How does a small helical protein grip a surface that is greasy in some places and charged in others? Nonpolar side chains gain by leaving water, while charged ones pay to leave it and need a partner in return. That was the problem posed by this site on a putative small methyltransferase from Desulfamplus magnetovallimortis. Every structure and every verdict on binding here came from computation, and nothing was measured.

The target sequence, possibly one domain of the protein, was MRIISGTCRGRKLISPGNNSIRPTSDRVRESVFNILGEMVKGASVLDLFAGTGALGIESLSRGARSAIFADVSRQSCRIIRQNTELCKMTSQSTIITCDLSKASLPYQLTSEKFNLLFMDPPYNKGFVSATLDNNTLLDTLASDAVIIIEHAPGEPIPGELERVKLYDQRKYGKTVVSFLTPVEQSGI

The starting minibinder, 66 residues long, was MTEEERQIEFRRMMEMLQIMLKRYHRISREMKERGEDTPEGNREHLEEYLEDVRKTIDFYLDIMRQ

Predicted complex (target, then binder):
């Protein structure tokens, strides 16, 4: 897995030593960032279920201002720390061990307004629905935010969402990537 | 590409441009209210951002030309 573009282009990221974890392919990551284009520059990024940190690190490499990486796995957080150090991004990065299945969120998340939210949860565990129903998390999003969700075809984006809307969806083999944005708040 | 596919890409472009406009408006407003640059950008970044809007339009138009 390599950073594709920007200040850390070509850097090979440290990844888990086992084959049971399937990282986002370089192809899928390249396509996502081509679609996002210049929206990445100056962005405040939240990388949920961050794994190796590839999405947040690619964002920083392409000119994002800051990234918070969250994962429940201490091993993943250690790998993310190593990868952000390799890319010289320590000052732009905050790494949080966090169980996103819980209702409460760490203070570091609730004090921010994010422009980009990446979600690459374990497939078919209900994390997509649970995260999109988490109003405390949705309150951390700027009005111009884009939410990028990697999910299985069998775990679709919920059909009735009040605070966000699906505006684009792309399929890459067994992976679906969905793009959502906050809806305009009505006068009530 | 088919006409249906072209219309889908057009709608995707329009949504992305709407998001980019929201960001531009917010940053511009914050700069006026503070009387100084913000962490997300300054005057140079806002001008680069408008060029990025143009590049986004060109990207989708190139796709739709296929």
């Amino acid at each position: 897995m390599r950073i594709i573009s920007g200040t850390c282009r070509g850097r090979k990221l440290i990844s888990p030593g086992n084959n049971s974890i399937r990282p986002t392919s370089d192809r899928v990551r390249e396509s996502v960032f081509n679609i996002l284009g210049e929206m990445v520059k100056g962005a405040s990024v939240l990388d949920l279920f961050a794994g190796t940190g590839a999405l947040g690190i690619e964002s920083l490499s392409r000119g994002a201002r800051s990234a918070i990486f969250a994962d429940v796995s201490r091993q993943s957080c250690r790998i993310i720390r190593q990868n952000t150090e390799l890319c010289k991004m320590t000052s732009q990065s905050t790494i949080i061990t966090c169980d996103l299945s819980k209702a409460s969120l760490p203070y570091q998340l609730t004090s921010e307004k994010f422009n980009l939210l990446f979600m690459d949860p374990p497939y078919n565990k209900g994390f997509v629905s649970a995260t999109l129903d988490n109003n405390t998390l949705l309150d951390t999003l700027a009005s111009d935010a884009v939410i990028i969700i990697e999910h299985a075809p069998g775990e679709p984006i919920p059909g009735e969402l009040e605070r966000v809307k699906l505006y684009d969806q792309r399929k890459y083999g067994k992976t679906v990537v969905s793009f959502l944005t906050p809806v305009e708040q009505s006068g009530i | 590409m088919t006409e249906e596919e072209r219309q889908i890409e057009f709608r995707r472009m329009m949504e992305m441009l709407q998001i980019m406009l929201k960001r531009y408006h917010r940053i511009s407003r914050e700069m006026k209210e503070r009387g100084e640059d913000t962490p997300e950008g300054n005057r140079e970044h806002l001008e680069e951002y408008l060029e990025d809007v143009r590049k986004t339009i060109d990207f989708y138009l190139d796709i739709m030309r296929q």

The target offered M39 on a helix and V146, Y167 and T181 on strands, among charged residues such as E38, D144, K165, D168, R170 and E184. The binder met them mostly with its first helix. Each new design was made from the best so far, the working design, and compared with it.

The first design swapped K to Q at position 22, where the lysine lay against the target's D144 and formed a salt bridge with E184. Predicted affinity fell sharply. No reliable pose emerged, but glutamine has no charge, so losing the attraction to those two acids was a plausible cause.

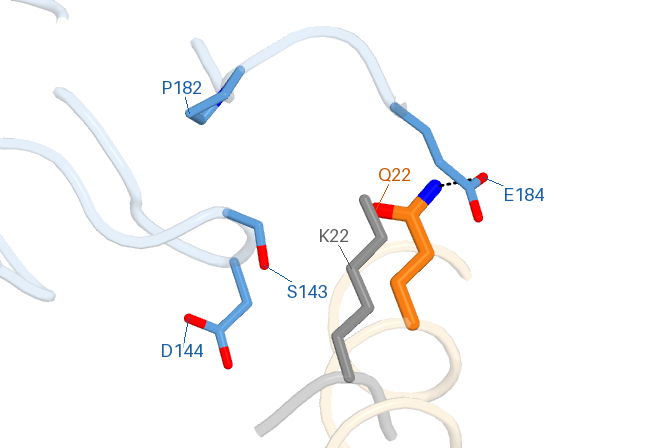
K to Q at position 22 is shown near the target's D144 and E184, with the old side chain gray, the new one orange and target residues blue. Here and below, any dashes link polar atoms that lie close in one sampled model; a bond that most other predictions lack is treated as absent in the text.

Next came I to F at position 19. The isoleucine nestled among the target's M39, D144, V146, Y167 and T181. This swap was predicted to destabilize the complex severely, and the binder could not be placed with confidence. A rigid ring was probably too bulky for so enclosed a spot.

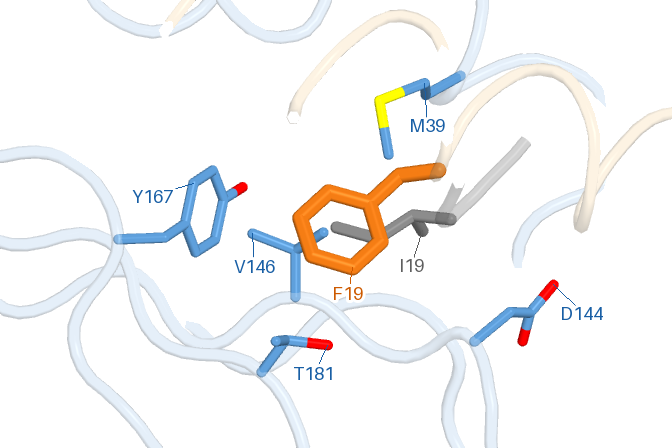
I to F at position 19 is shown with the target's M39, V146, Y167 and T181.

One design combined E to D at position 15 with E to T at position 40. The binder's E15 paired with the target's K165 and rested on Y167, while its E40 paired with the target's R65. The design ranked worse, and its pose was uncertain. Either salt bridge could have suffered, one from shorter reach and the other from lost charge.

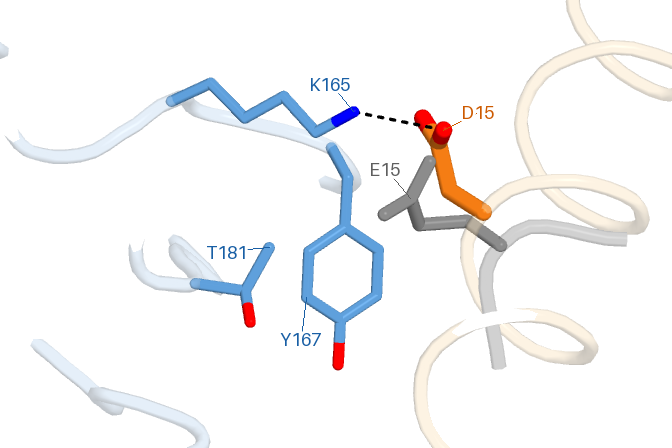
E to D at position 15 is shown with the target's K165, Y167 and T181.

Another paired E to Y at position 9 with D to S at position 52. The glutamate formed a salt bridge with the target's R170, and the aspartate sat against the like-charged E38 of the target. Predicted binding was reduced. With two swaps and no trustworthy structure, the blame could not be assigned.

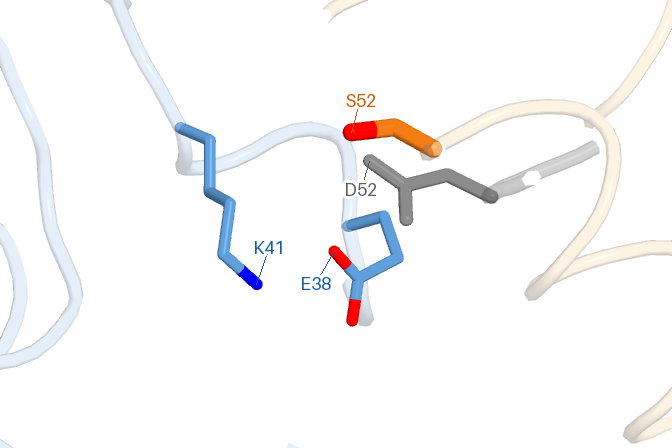
D to S at position 52 is shown with the target's E38 and K41.

Then came R to D at position 23 and R to P at position 26. Both arginines formed salt bridges with the target's D144, and R23 also touched N115 and hydrogen-bonded to the backbone of M39. The pair was predicted to be very harmful, leaving no dependable pose. Aspartate would be expected to repel D144 and proline to disrupt the helix, and either might have sufficed.

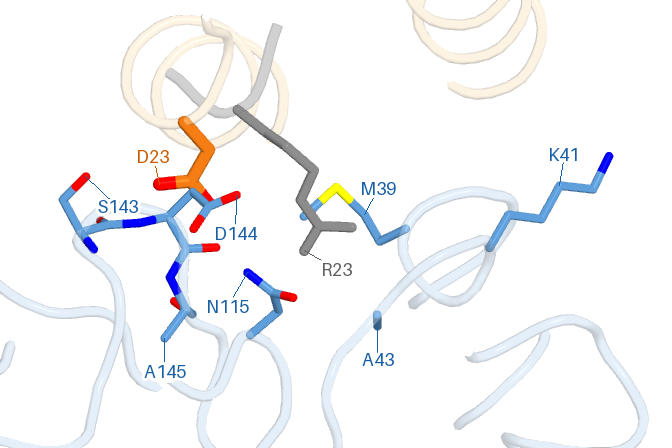
R to D at position 23, laid onto the earlier design's pose, is shown with the target's M39, N115 and D144.

The following design swapped E to I at position 15 and L to A at position 61. The glutamate had its contacts with the target's K165 and Y167, whereas the leucine had no lasting contact with the target. Predicted affinity rose greatly, and this became the working design, carrying both swaps forward.

The binder's I15 gave up the salt bridge but still leaned on Y167, and A61 made no regular contact. Elsewhere, the binder's F59 settled against the target's N34 and I35, and its R23 gained a hydrogen bond to the backbone of E38. Binder M16 left target M39, and binder E40 lost its bridge to R65. A nonpolar side chain may have suited the tyrosine ring better, or the alanine may have let the helices resettle, but neither swap was tested alone.

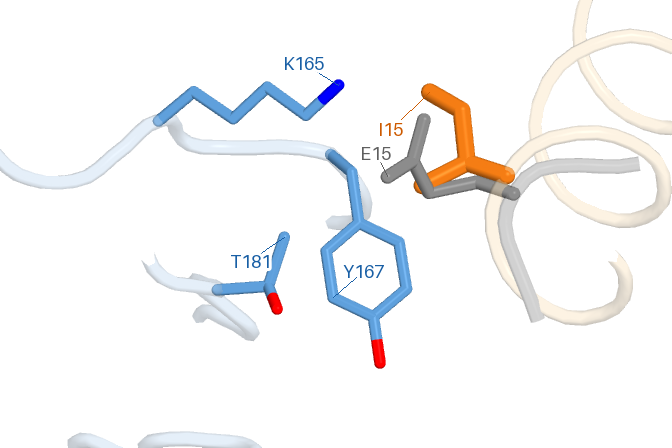
E to I at position 15 is shown with the target's K165, Y167 and T181.

On this new background came R to P at position 23. The arginine now hydrogen-bonded to the backbone of the target's E38, M39 and K41 and lay against M39 and D144. The design ranked far worse and had no convincing pose. Proline cannot donate those hydrogen bonds, and it probably strained the helix too.

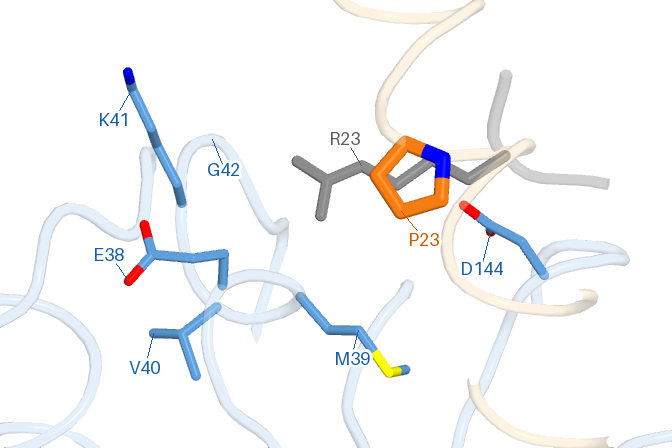
R to P at position 23 is shown with the target's E38, M39, K41 and D144.

The next swap was R to T at position 12. This arginine lay along the target's D168 and like-charged R170, forming a salt bridge with D168 and a hydrogen bond to the backbone of Q169. Predicted binding was greatly reduced. Threonine made only a hydrogen bond to D168, and the binder's F59 slipped off the target's I35. The lost contacts may have mattered, as may threonine's poor fit in helices.

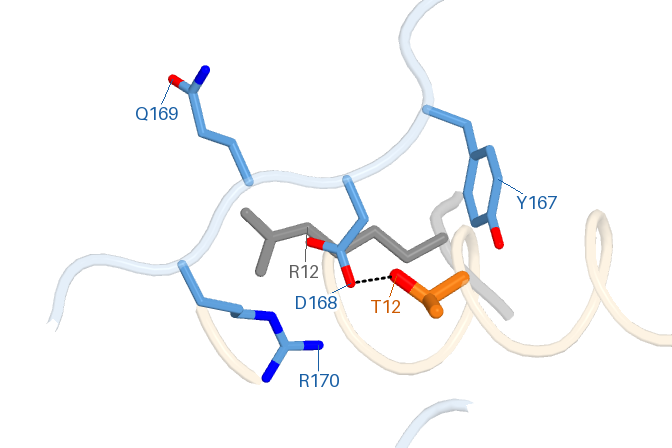
R to T at position 12 is shown with the target's D168, Q169 and R170.

What about D to N at position 52, where the binder's acid sat against the target's acidic E38? The swap was predicted to destabilize the complex substantially. Asparagine still touched E38 and removed the apparent repulsion, so the contacts did not explain the result.

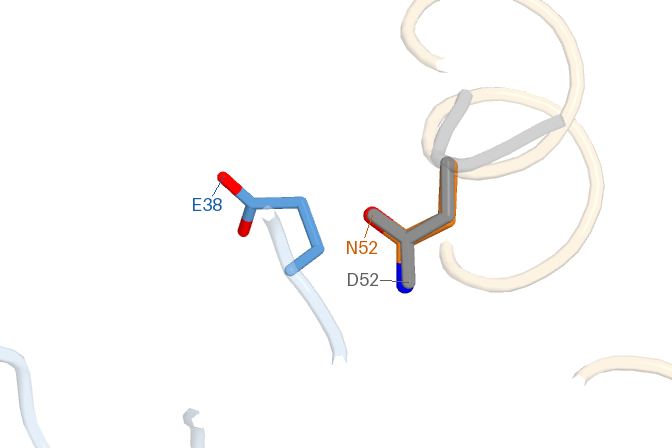
D to N at position 52 is shown with the target's E38.

Another design swapped Q to H at position 18, where the glutamine only grazed the target's K165. It ranked worse. Histidine touched the target's E184 and hydrogen-bonded to it, and the binder's K22 reached the backbone of S143. However, the binder's R23 lost its bond to the backbone of E38, and its K55 came near the target's positive K41. Those shifts may have outweighed the new bonds.

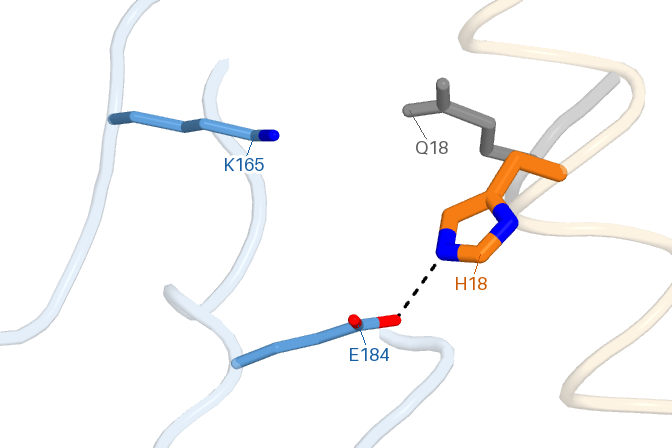
Q to H at position 18 is shown with the target's K165 and E184.

Then came R to Y at position 23, replacing the arginine that spanned the target's D144 and the backbone at E38, M39 and K41. Predicted affinity dropped steeply. Tyrosine kept the bonds to E38 and K41 and still leaned on M39, but it lost D144 and the hydrogen bond to M39. The binder's M16 gained contact with the target's L36 and M39, while its K55 left E38 and its R26 approached the target's like-charged R65. As with the other replacements here, losing a positive charge beside D144 may have been costly.

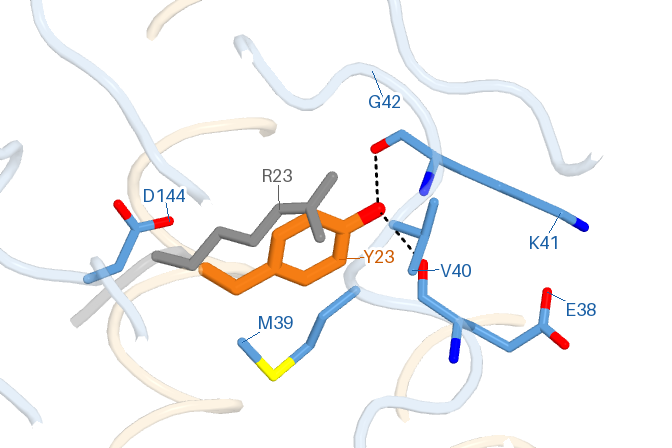
R to Y at position 23 is shown with the target's E38, M39, K41 and D144.

One design joined R to S at position 12 with F to L at position 59. The arginine engaged the target's D168, Q169 and R170, and the phenylalanine covered N34 and I35. Together the swaps were predicted to be about harmless, and the working design stayed as it was.

Serine touched D168 and hydrogen-bonded to the backbone of the target's Y167, while leucine kept only I35. The binder's Y60 gained a hydrogen bond to D168 and its M16 met the target's L36 and M39, though its K55 left E38. The new contacts may have offset the losses, so arginine was not indispensable at position 12, at least in this combination.

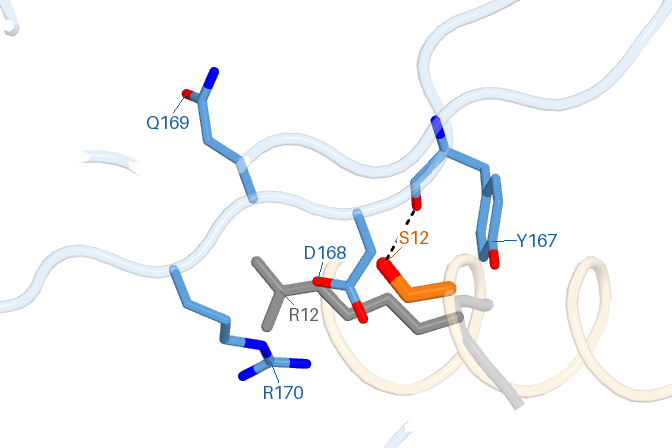
R to S at position 12 is shown with the target's Y167, D168, Q169 and R170.

Next were R to F at position 12 and K to G at position 55, replacing the binder's partner for D168 and a lysine that rested on the target's E38. The design ranked much worse, with no clear placement. Phenylalanine has no hydrogen-bonding side chain to offer D168, and glycine tends to loosen helices, so either could have been responsible.

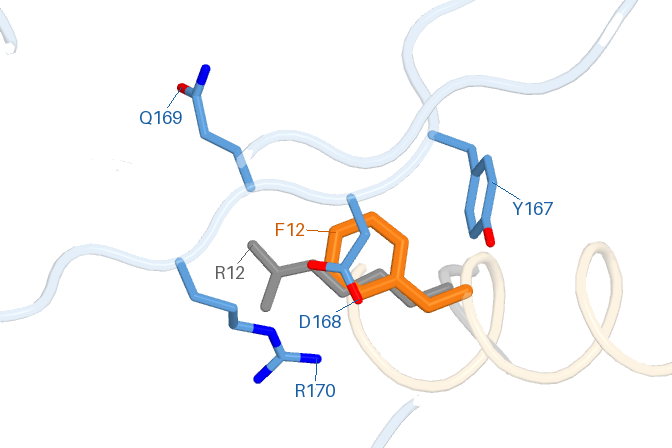
R to F at position 12 is shown with the target's D168, Q169 and R170.

Another design swapped E to D at position 9 and R to K at position 12, whose original side chains formed salt bridges with the target's R170 and D168, respectively. Predicted binding was sharply reduced, and the pose was unresolved. Both charges had been preserved, which suggested that reach or hydrogen-bond geometry mattered at one or both positions.

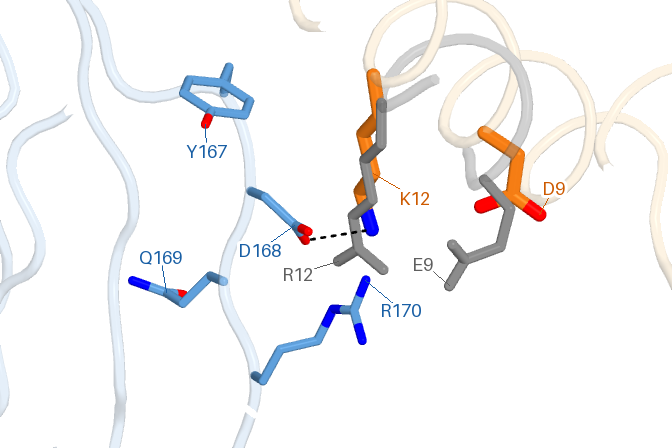
R to K at position 12 and E to D at position 9 are shown with the target's D168 and R170.

Then came R to D at position 12 alone, again replacing the arginine paired with the target's D168. This was predicted to be highly harmful. No credible pose was found, but an acid facing D168 would probably be repelled, even with the target's R170 nearby.

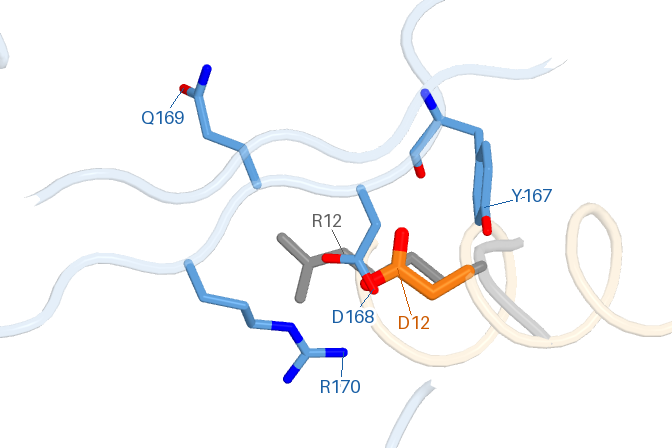
R to D at position 12, laid onto the earlier design's pose, is shown with the target's D168 and R170.

The next design combined I to F at position 19 with K to E at position 22. The isoleucine sat among the target's D144, V146, Y167 and T181, and the lysine lay against D144 and paired with E184. Predicted affinity fell a long way, and the binder had no well-defined position. The phenylalanine had already fared badly alone, and glutamate beside two target acids may have added repulsion.

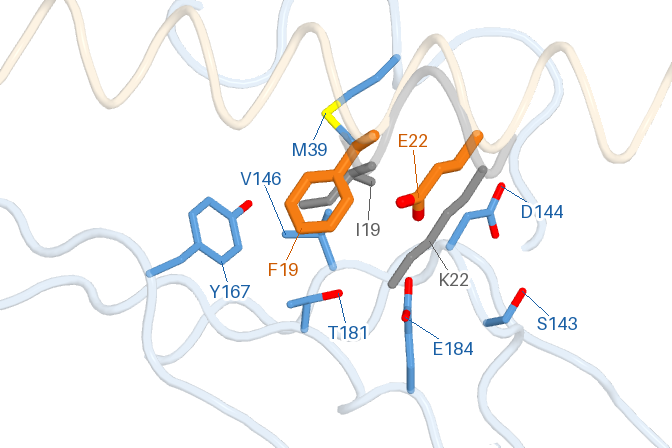
I to F at position 19 and K to E at position 22 are shown with the target's D144, V146, Y167 and E184.

Then came M to R at position 31, where the methionine had no persistent contact with the target. The swap was predicted to be helpful, and this became the working design. Arginine made no lasting contact either, so the contacts did not explain the gain. An effect on the binder's own helix or overall charge was possible.

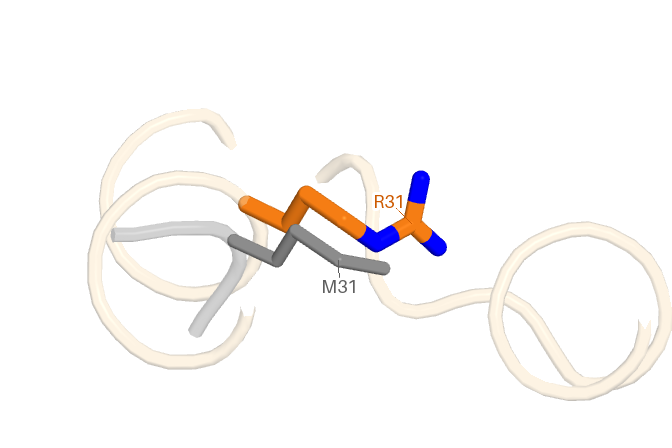
M to R at position 31 is shown, with no target residue close enough to be drawn.

That design was the best overall. It carried E to I at position 15, M to R at position 31 and L to A at position 61, ranked far better than the start, and had a confidently predicted interface.

Its sequence was MTEEERQIEFRRMMIMLQIMLKRYHRISRERKERGEDTPEGNREHLEEYLEDVRKTIDFYADIMRQ

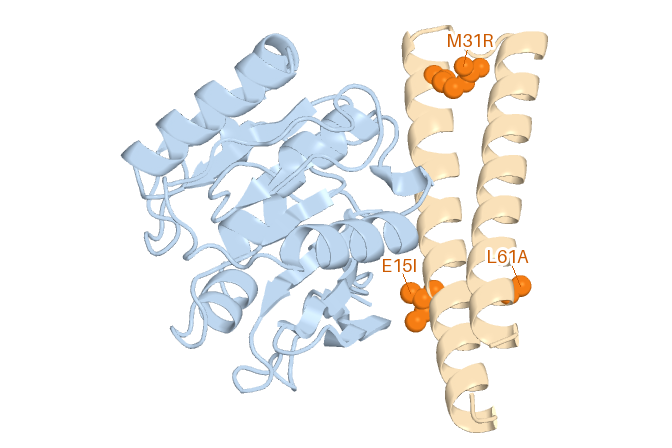
The whole final complex is shown with the target pale blue, the binder pale orange and the side chains that differ from the start as orange spheres.

So what did this target want from a binder? The predictions favored a nonpolar core, with isoleucine rather than an aromatic ring at position 19, against the target's V146, Y167 and T181. In the best design, the binder's I15 and M16 also covered Y167, its M20 met M39, and its F59 lay on N34 and I35, though none of these four was tested alone.

Around that core, they favored positive side chains at binder positions 22, 23 and 26 facing the target's D144, with R23 also bonding to the target's backbone. Arginine at position 12 was the safest partner for D168, with the binder's E9 beside it pairing with R170, although serine was tolerated together with leucine at 59. Aspartate at 52 was preferred to asparagine, despite the target's neighboring E38.

The predictions argued against extra bulk at position 19, neutral or acidic replacements at 22 and 23, an acid at 12, and proline in the binding helix. They also cautioned against assuming that one more hydrogen bond, or one less apparent repulsion, would make a better design.